Nanobody variants against a DUF4258 domain-containing protein

The target is a DUF4258 domain-containing protein from Gemmataceae.

Target sequence: MAQFLWIDWNQAKLAMHHLSTDEVEFAWEHRRDVAEWDEPEPGVESYGRVPNGRWVKIIWRHNGLGDEDLVFVITAYHVPVPPGRINH

Starting nanobody, numbered sequentially along the chain: QVQLQESGGGLVQAGGSLRLSCAASGSSISGYLVGWYRQAPGKEREFVAAISSAGTTNYADSVKGRFTISRDNAKNTVYLQMNSLKPEDTAVYYCAVYGEETGLLKYWGQGTQVTVSS

Here is the predicted structure of the unmutated complex.
Amino acid sequence: MAQFLWIDWNQAKLAMHHLSTDEVEFAWEHRRDVAEWDEPEPGVESYGRVPNGRWVKIIWRHNGLGDEDLVFVITAYHVPVPPGRINH
Amino acid sequence: QVQLQESGGGLVQAGGSLRLSCAASGSSISGYLVGWYRQAPGKEREFVAAISSAGTTNYADSVKGRFTISRDNAKNTVYLQMNSLKPEDTAVYYCAVYGEETGLLKYWGQGTQVTVSS
């Protein structure tokens, strides 16, 4: 199980988009990663479904200590469909 | 321009307690996410606990129920109360300051050694 770092700032971001941390964790655990970048700050763009089946886009990063690091969600929001085919 | 100094480490028998302090100087850390990491010999650093500016806490599963993170913004200091210590808690403990809106590390401390004997 991934360990998430939830703080007031990123929880407020989710609330603005009508998502709970539980919904985002679920979508993240079942995600497909679409893009990854290092600059200006590291990030990963992923898509997953929340339990009710809606797609969410998740922008997140590791906290900089490697693959066993915390997951820091920068933002997430509902999307109609993810771009292209995520996994075939 | 923040400098972090950990203190409170030492040798303790299993089942004992220690309280670590992370005192900051140079600038206030009251608006930042502050955390503790530890590194045992031959292992990578691992997350222990974090506290946001608003007081929201996060703990690694291995320390939940035993460790408590807190902050005293008037003293520009963050604490880690470690109870029911086990030999596997032996490590150098580092405090770290993160940007709350990025989650990215800004400053590390120098570290304090905690040794738990059986």

All structures and binding outcomes here come from computer prediction, not from measurement.

1. Q: The binder's Asn58, in CDR2, lies against target Leu5 and hydrogen-bonds to the backbone of Trp6, while its Glu101, in CDR3, rests on target Trp9. What do N58M and E101W do together? A: The variant scores below the starting design, which remains the incumbent. It has no reliable pose, so its contacts are unknown. Methionine cannot make asparagine's hydrogen bond and tryptophan needs much more room than glutamate, but neither mutation can be singled out.

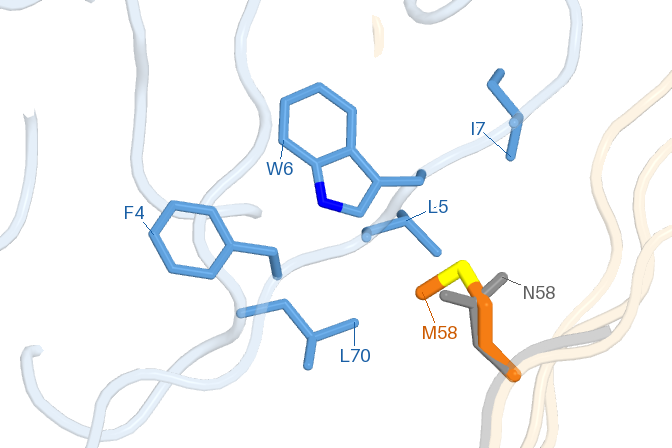
N58M near target Leu5 and Trp6, overlaid on the earlier pose, with the old side chain gray, the new one orange and target residues blue. Dashes in these pictures mark polar contacts in a single prediction; the description keeps to bonds found in a majority of the models.

2. Q: In CDR2, Ser52 touches target Ile7 and hydrogen-bonds to Asp8; in CDR3, the backbone of Thr102 bonds to target Arg61. How does S52N with T102N fare? A: It is predicted to bind more weakly, and the incumbent stays. The model cannot place it with confidence. Both positions remain polar, so polarity alone does not seem to be enough for at least one of them.

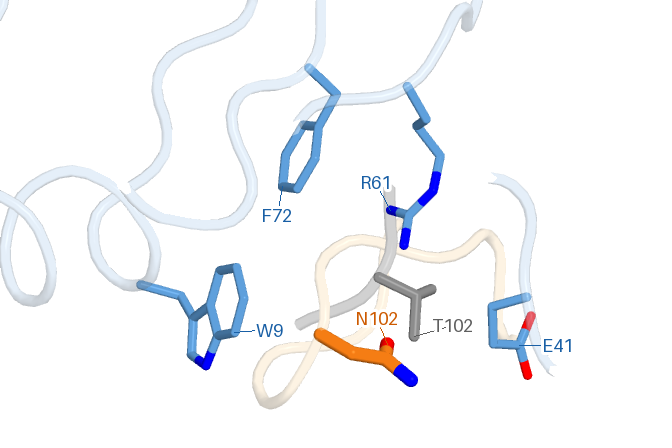
T102N with target Trp9, Glu41, Arg61 and Phe72.

3. Q: Leu104 in CDR3 sits against target Glu41, Pro42 and Arg61. What follows from L104K? A: The modelled interface deteriorates, and the mutation is set aside. No dependable pose emerges. A lysine here would meet both an acid and a base, and in this design the nearby Arg61 may offset any attraction to Glu41.

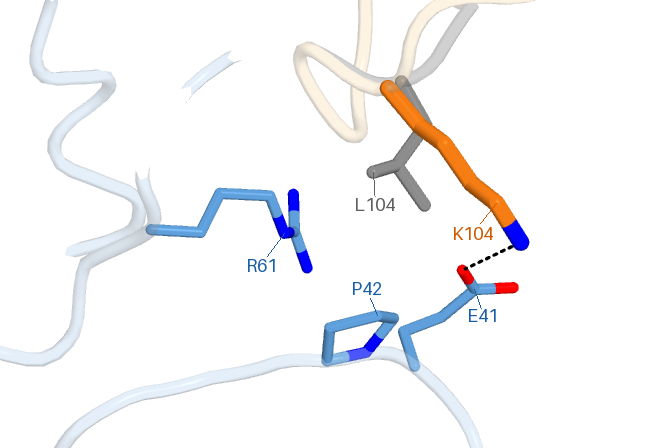
L104K beside target Glu41, Pro42 and Arg61.

4. Q: Leu33 in CDR1 makes hydrophobic contact with target Leu5 and Ile7. What is the effect of L33F? A: This variant ranks below the incumbent, and its placement is uncertain. Phenylalanine is also hydrophobic, so the likely difficulty is shape: a flat, rigid ring may fit these branched side chains less well than leucine.

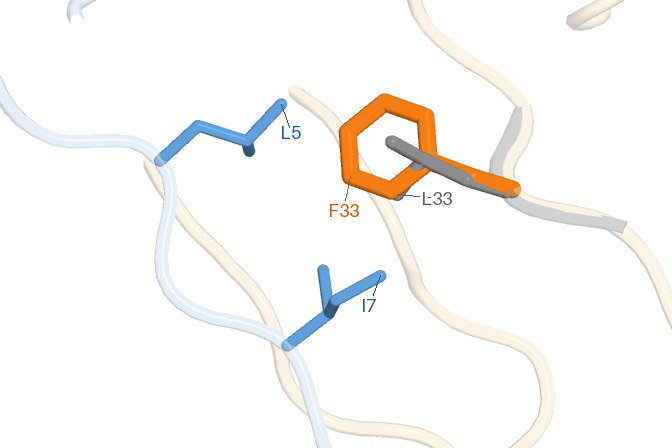
L33F by target Leu5 and Ile7, overlaid on the earlier pose.

5. Q: E101G removes the CDR3 side chain that rests on target Trp9. How does the prediction respond? A: The variant scores about level with the incumbent, which is retained. The glutamate may contribute little at this stage, though without a trustworthy pose that reading is tentative.

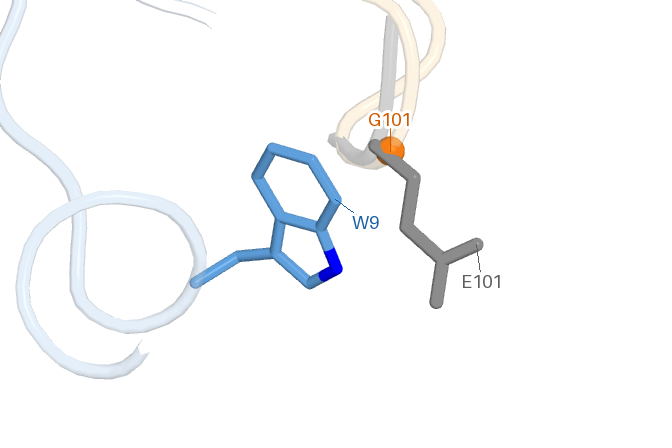
E101G next to target Trp9.

6. Q: S52F and N58M replace the CDR2 residues that touch target Ile7 and Leu5 and hydrogen-bond to Asp8 and the Trp6 backbone. What comes of the pair? A: Predicted binding weakens, so neither is kept. The pose is unresolved. Both new side chains are larger and nonpolar, and extra hydrophobic surface may not repay the loss of hydrogen bonding along this stretch of the target.

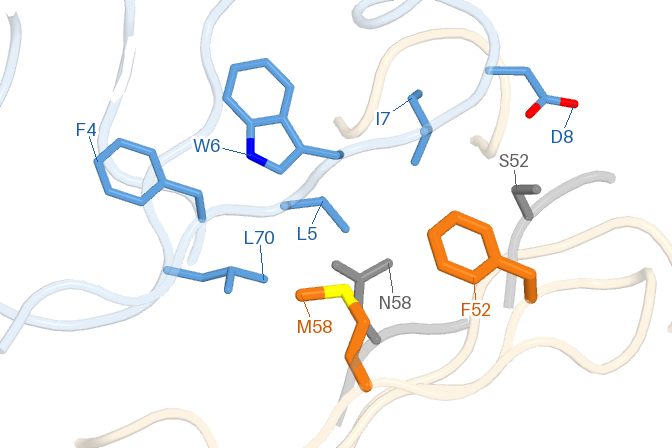
N58M and S52F along target Leu5, Trp6, Ile7 and Asp8.

7. Q: S52D puts an acid in place of the CDR2 serine that contacts target Ile7 and bonds to Asp8. What happens? A: The modelled interface improves greatly, and this variant becomes the incumbent. Asp52 still touches Ile7 and hydrogen-bonds to the backbone of Asp8. Elsewhere, target Asn63 gains a bond to the backbone of binder Gly103 and loses one to framework Tyr37. A short, charged carboxylate is a strong acceptor for a backbone NH, which may outweigh repulsion from the Asp8 side chain. Asparagine is a weaker acceptor and phenylalanine offers none, although both were tried only alongside other mutations.

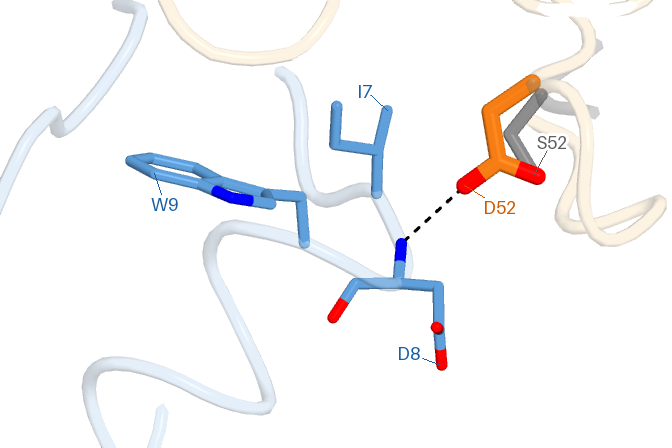
S52D with target Ile7, Asp8 and Trp9.

8. Q: In CDR3, Gly103 bonds through its backbone to target Asn63, and Leu104 lies on target Glu41 and Arg61. Where do G103E and L104I leave the design? A: Far below the incumbent, with no convincing pose, and both are dropped. Glycine permits backbone angles that other residues resist, and isoleucine branches close to the main chain, so either mutation could distort the loop.

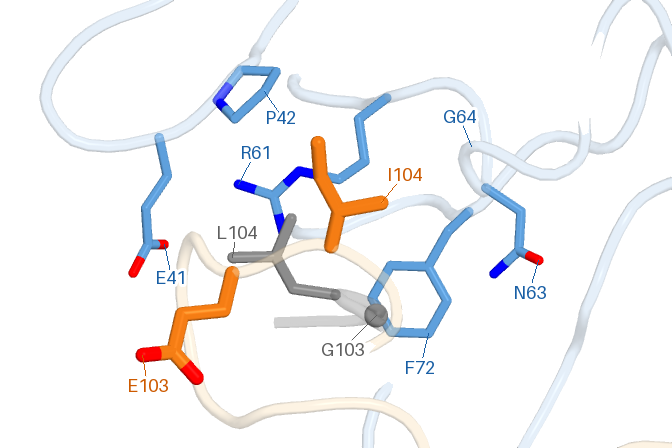
L104I and G103E near target Glu41, Arg61 and Asn63, overlaid on the earlier pose.

9. Q: Ala54 in CDR2 touches target Asp8. What does A54R bring? A: The variant is predicted to bind much more weakly and is not adopted. Arginine beside aspartate suggests a salt bridge, but the model settles on no clear pose, and the known contacts do not explain the drop.

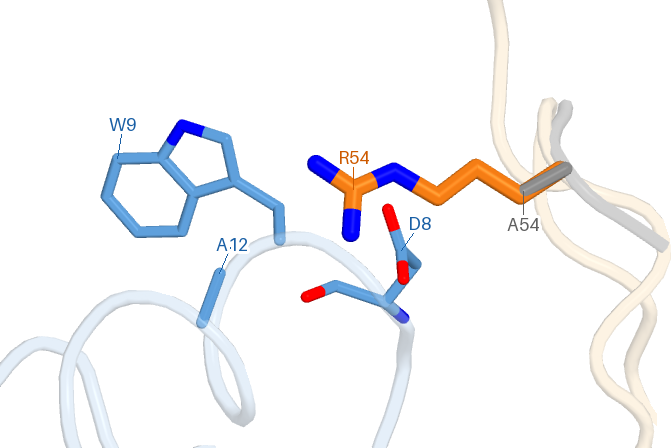
A54R near target Asp8, Trp9 and Ala12, overlaid on the earlier pose.

10. Q: Thr56 in CDR2 lies against target Ile7, and Tyr98 in CDR3 against target Asn63. How do T56V and Y98N perform? A: The modelled interface deteriorates sharply, leaving the incumbent in place. The binding geometry is uncertain. Valine keeps threonine's shape without its hydroxyl, and asparagine gives up tyrosine's broad ring; either loss, or the combination, could be responsible.

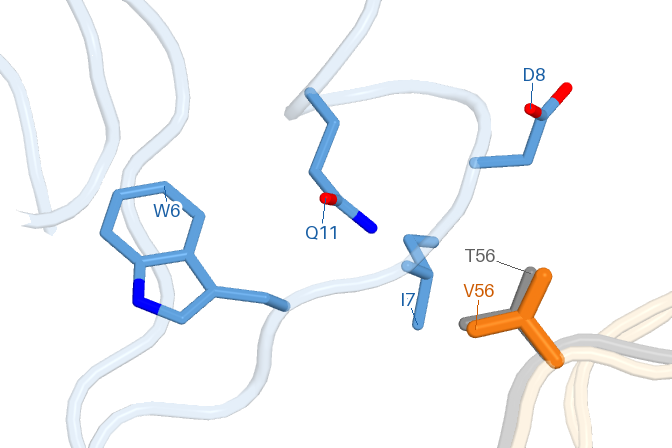
T56V near target Trp6, Ile7, Asp8 and Gln11, overlaid on the earlier pose.

11. Q: A54R changes the alanine touching target Asp8, this time together with G99E, at a CDR3 glycine with no stable target contact. What is the result? A: The pair scores above the incumbent and joins S52D. Arg54 lies against Asp8 with no salt bridge seen, and Glu99 makes no lasting contact. Target Arg61 now bonds to the backbone of binder Gly103 instead of Thr102, while Gly103 releases target Asn63 and binder Leu33 leaves target Leu5. Since A54R alone fared badly on the same incumbent, G99E makes the difference, perhaps by reshaping CDR3 or balancing the added charge. Whether it would help without Arg54 is untested.

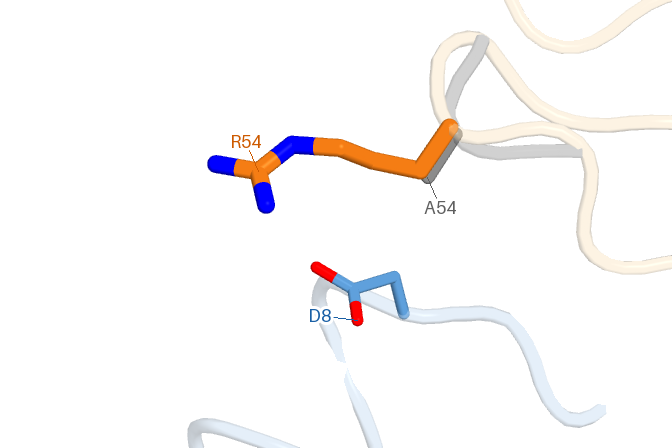
A54R beside target Asp8.

12. Q: Glu100 in CDR3 rests on the hydrophobic Ile7 of the target. What does E100V do there? A: Predicted binding becomes much weaker, and Glu100 stays. No credible pose is found. Valine matches Ile7 chemically, but glutamate's reach, flexibility or charge may matter more to this loop than hydrophobicity does.

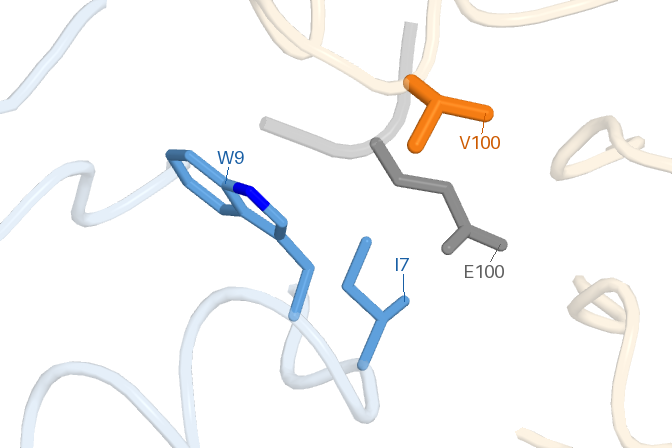
E100V with target Ile7 and Trp9.

13. Q: Leu33 in CDR1 now contacts target Ile7 alone. How does L33D compare? A: It scores far below the incumbent and cannot be positioned reliably. Placing a carboxylate against a nonpolar side chain probably costs it water without providing a partner. Taken with L33F, this suggests the site needs both leucine's hydrophobicity and its shape.

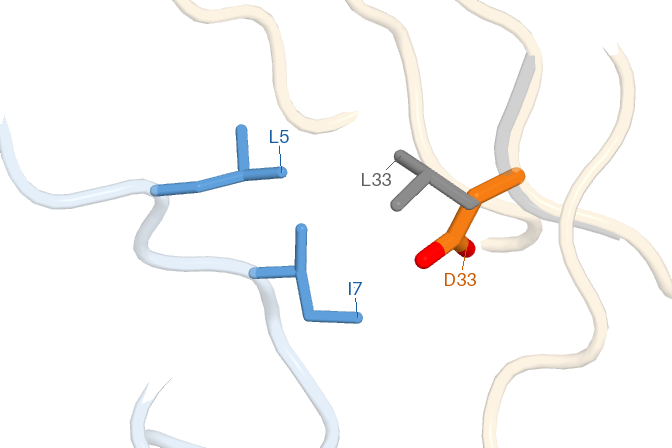
L33D by target Leu5 and Ile7, overlaid on the earlier pose.

14. Q: Asn58 touches target Leu5 and bonds to the Trp6 backbone, and Leu104 touches target Glu41. What is predicted for N58L plus L104Y? A: The modelled interface deteriorates severely, and neither mutation is retained. The pose is too doubtful to read. Leucine lacks asparagine's polar group and tyrosine adds a bulky ring to CDR3, but their effects cannot be separated.

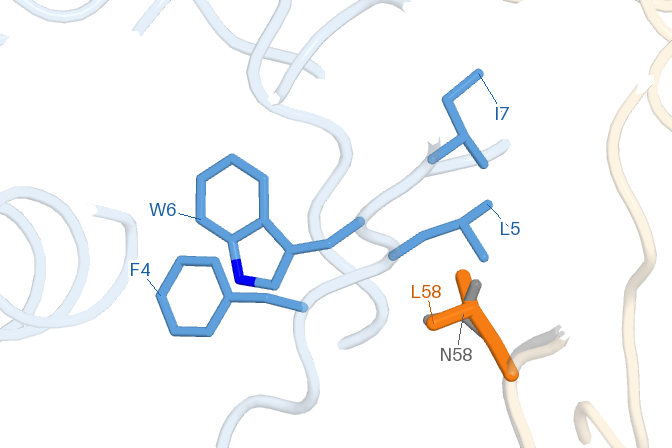
N58L near target Phe4, Leu5, Trp6 and Ile7, overlaid on the earlier pose.

15. Q: Y98N and L104K alter the CDR3 residues lying on target Asn63 and Glu41, respectively. How do they behave in combination? A: The variant is predicted to bind more tightly and takes over as incumbent, adding both mutations to S52D, A54R and G99E. Lys104 stays against Glu41 and forms a salt bridge with it. Asn98 only grazes Asn63, and the bond from binder Gly103 to target Arg61 disappears. The charge pair is a plausible source of the gain, though neither mutation is isolated here. L104K scored lower in the starting design, where position 104 also touched Arg61, so its value seems to depend on the surrounding loop.

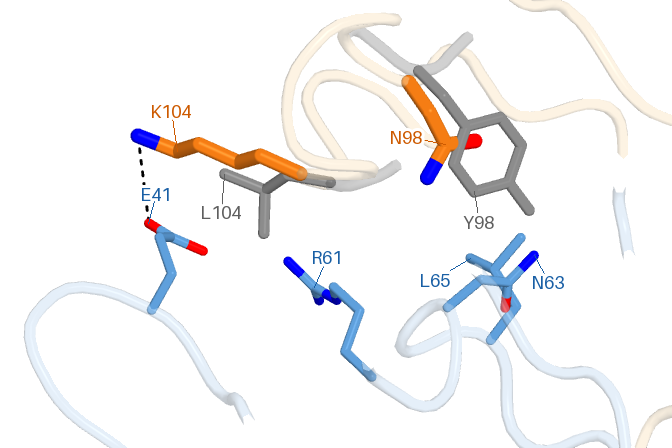
L104K and Y98N with target Glu41, Arg61, Asn63 and Leu65.

16. Q: E100W sets a large aromatic ring where Glu100 meets target Ile7. What is the outcome? A: The variant falls far below the incumbent and is discarded. Trp100 contacts target Asp8 and Trp9 instead, and the pose shifts: framework Phe47 loses target Gln3 and Leu5, and binder Asn58 also loses Leu5. The ring appears to gain local contact by pulling the binder off other parts of the site. As with valine, a more hydrophobic residue does not substitute for glutamate.

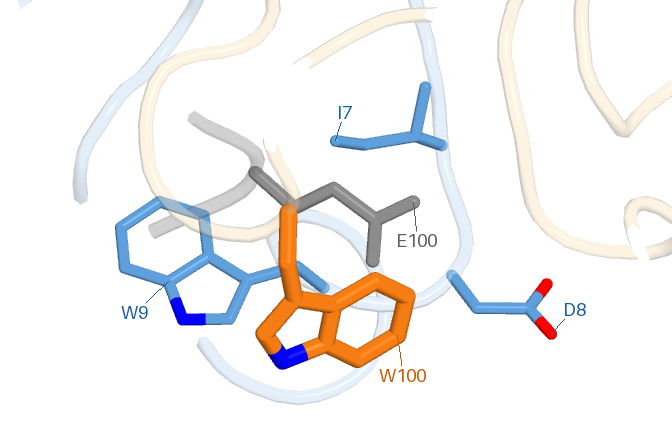
E100W with target Ile7, Asp8 and Trp9.

17. Q: N58V replaces the CDR2 asparagine that touches target Leu5 and bonds to the Trp6 backbone. How does it score? A: Predicted binding is essentially unchanged, and the incumbent keeps Asn58. Val58 still contacts Leu5 but makes no hydrogen bond. That bond therefore seems dispensable in this design, perhaps because valine's packing compensates, so its loss may not explain the earlier methionine and leucine variants.

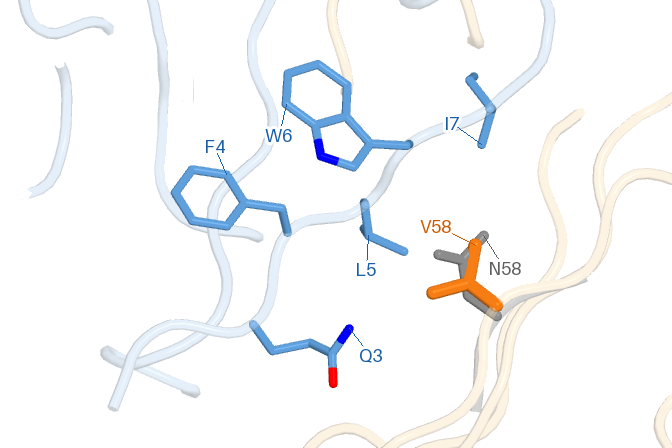
N58V along target Gln3, Phe4, Leu5, Trp6 and Ile7.

The best design overall carries S52D, A54R, Y98N, G99E and L104K. It scores far above the start, and its interface is predicted with confidence.

Final sequence: QVQLQESGGGLVQAGGSLRLSCAASGSSISGYLVGWYRQAPGKEREFVAAIDSRGTTNYADSVKGRFTISRDNAKNTVYLQMNSLKPEDTAVYYCAVNEEETGKLKYWGQGTQVTVSS

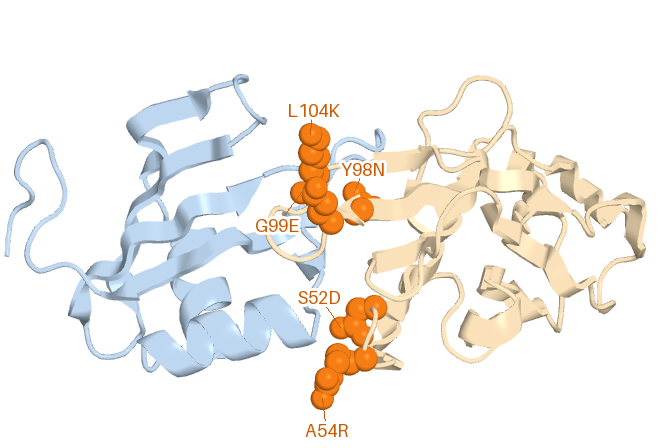
The final complex, with the target pale blue, the binder pale orange and side chains that differ from the start as orange spheres.

What does this target want from a binder? Along target Leu5 to Trp9, the predictions favor close packing with well-placed polar groups: leucine at binder position 33 against Leu5 and Ile7, aspartate at 52 to bond with the Asp8 backbone, and glutamate at 100 on Ile7. Position 58 takes asparagine or valine against Leu5, while Glu101 on Trp9 appears less critical.

The framework also carries the modelled interface, although it was never mutated. Its aromatic Tyr37 and Trp108 join CDR3's Ala96 and Leu105 around target Leu65, and Phe47 covers target Gln3, Leu5 and Leu70. Binder Tyr37 hydrogen-bonds to target Asn63, Arg45 and Phe47 to Asp67, and Tyr59 to Gln3.

The predictions favor positive charges only in context: Arg54 by target Asp8 when accompanied by Glu99, and Lys104 on target Glu41 in the design that also has Asn98. They argue against a ring or an acid at position 33, valine or tryptophan at 100, and changing Gly103 and Leu104 together to glutamate and isoleucine.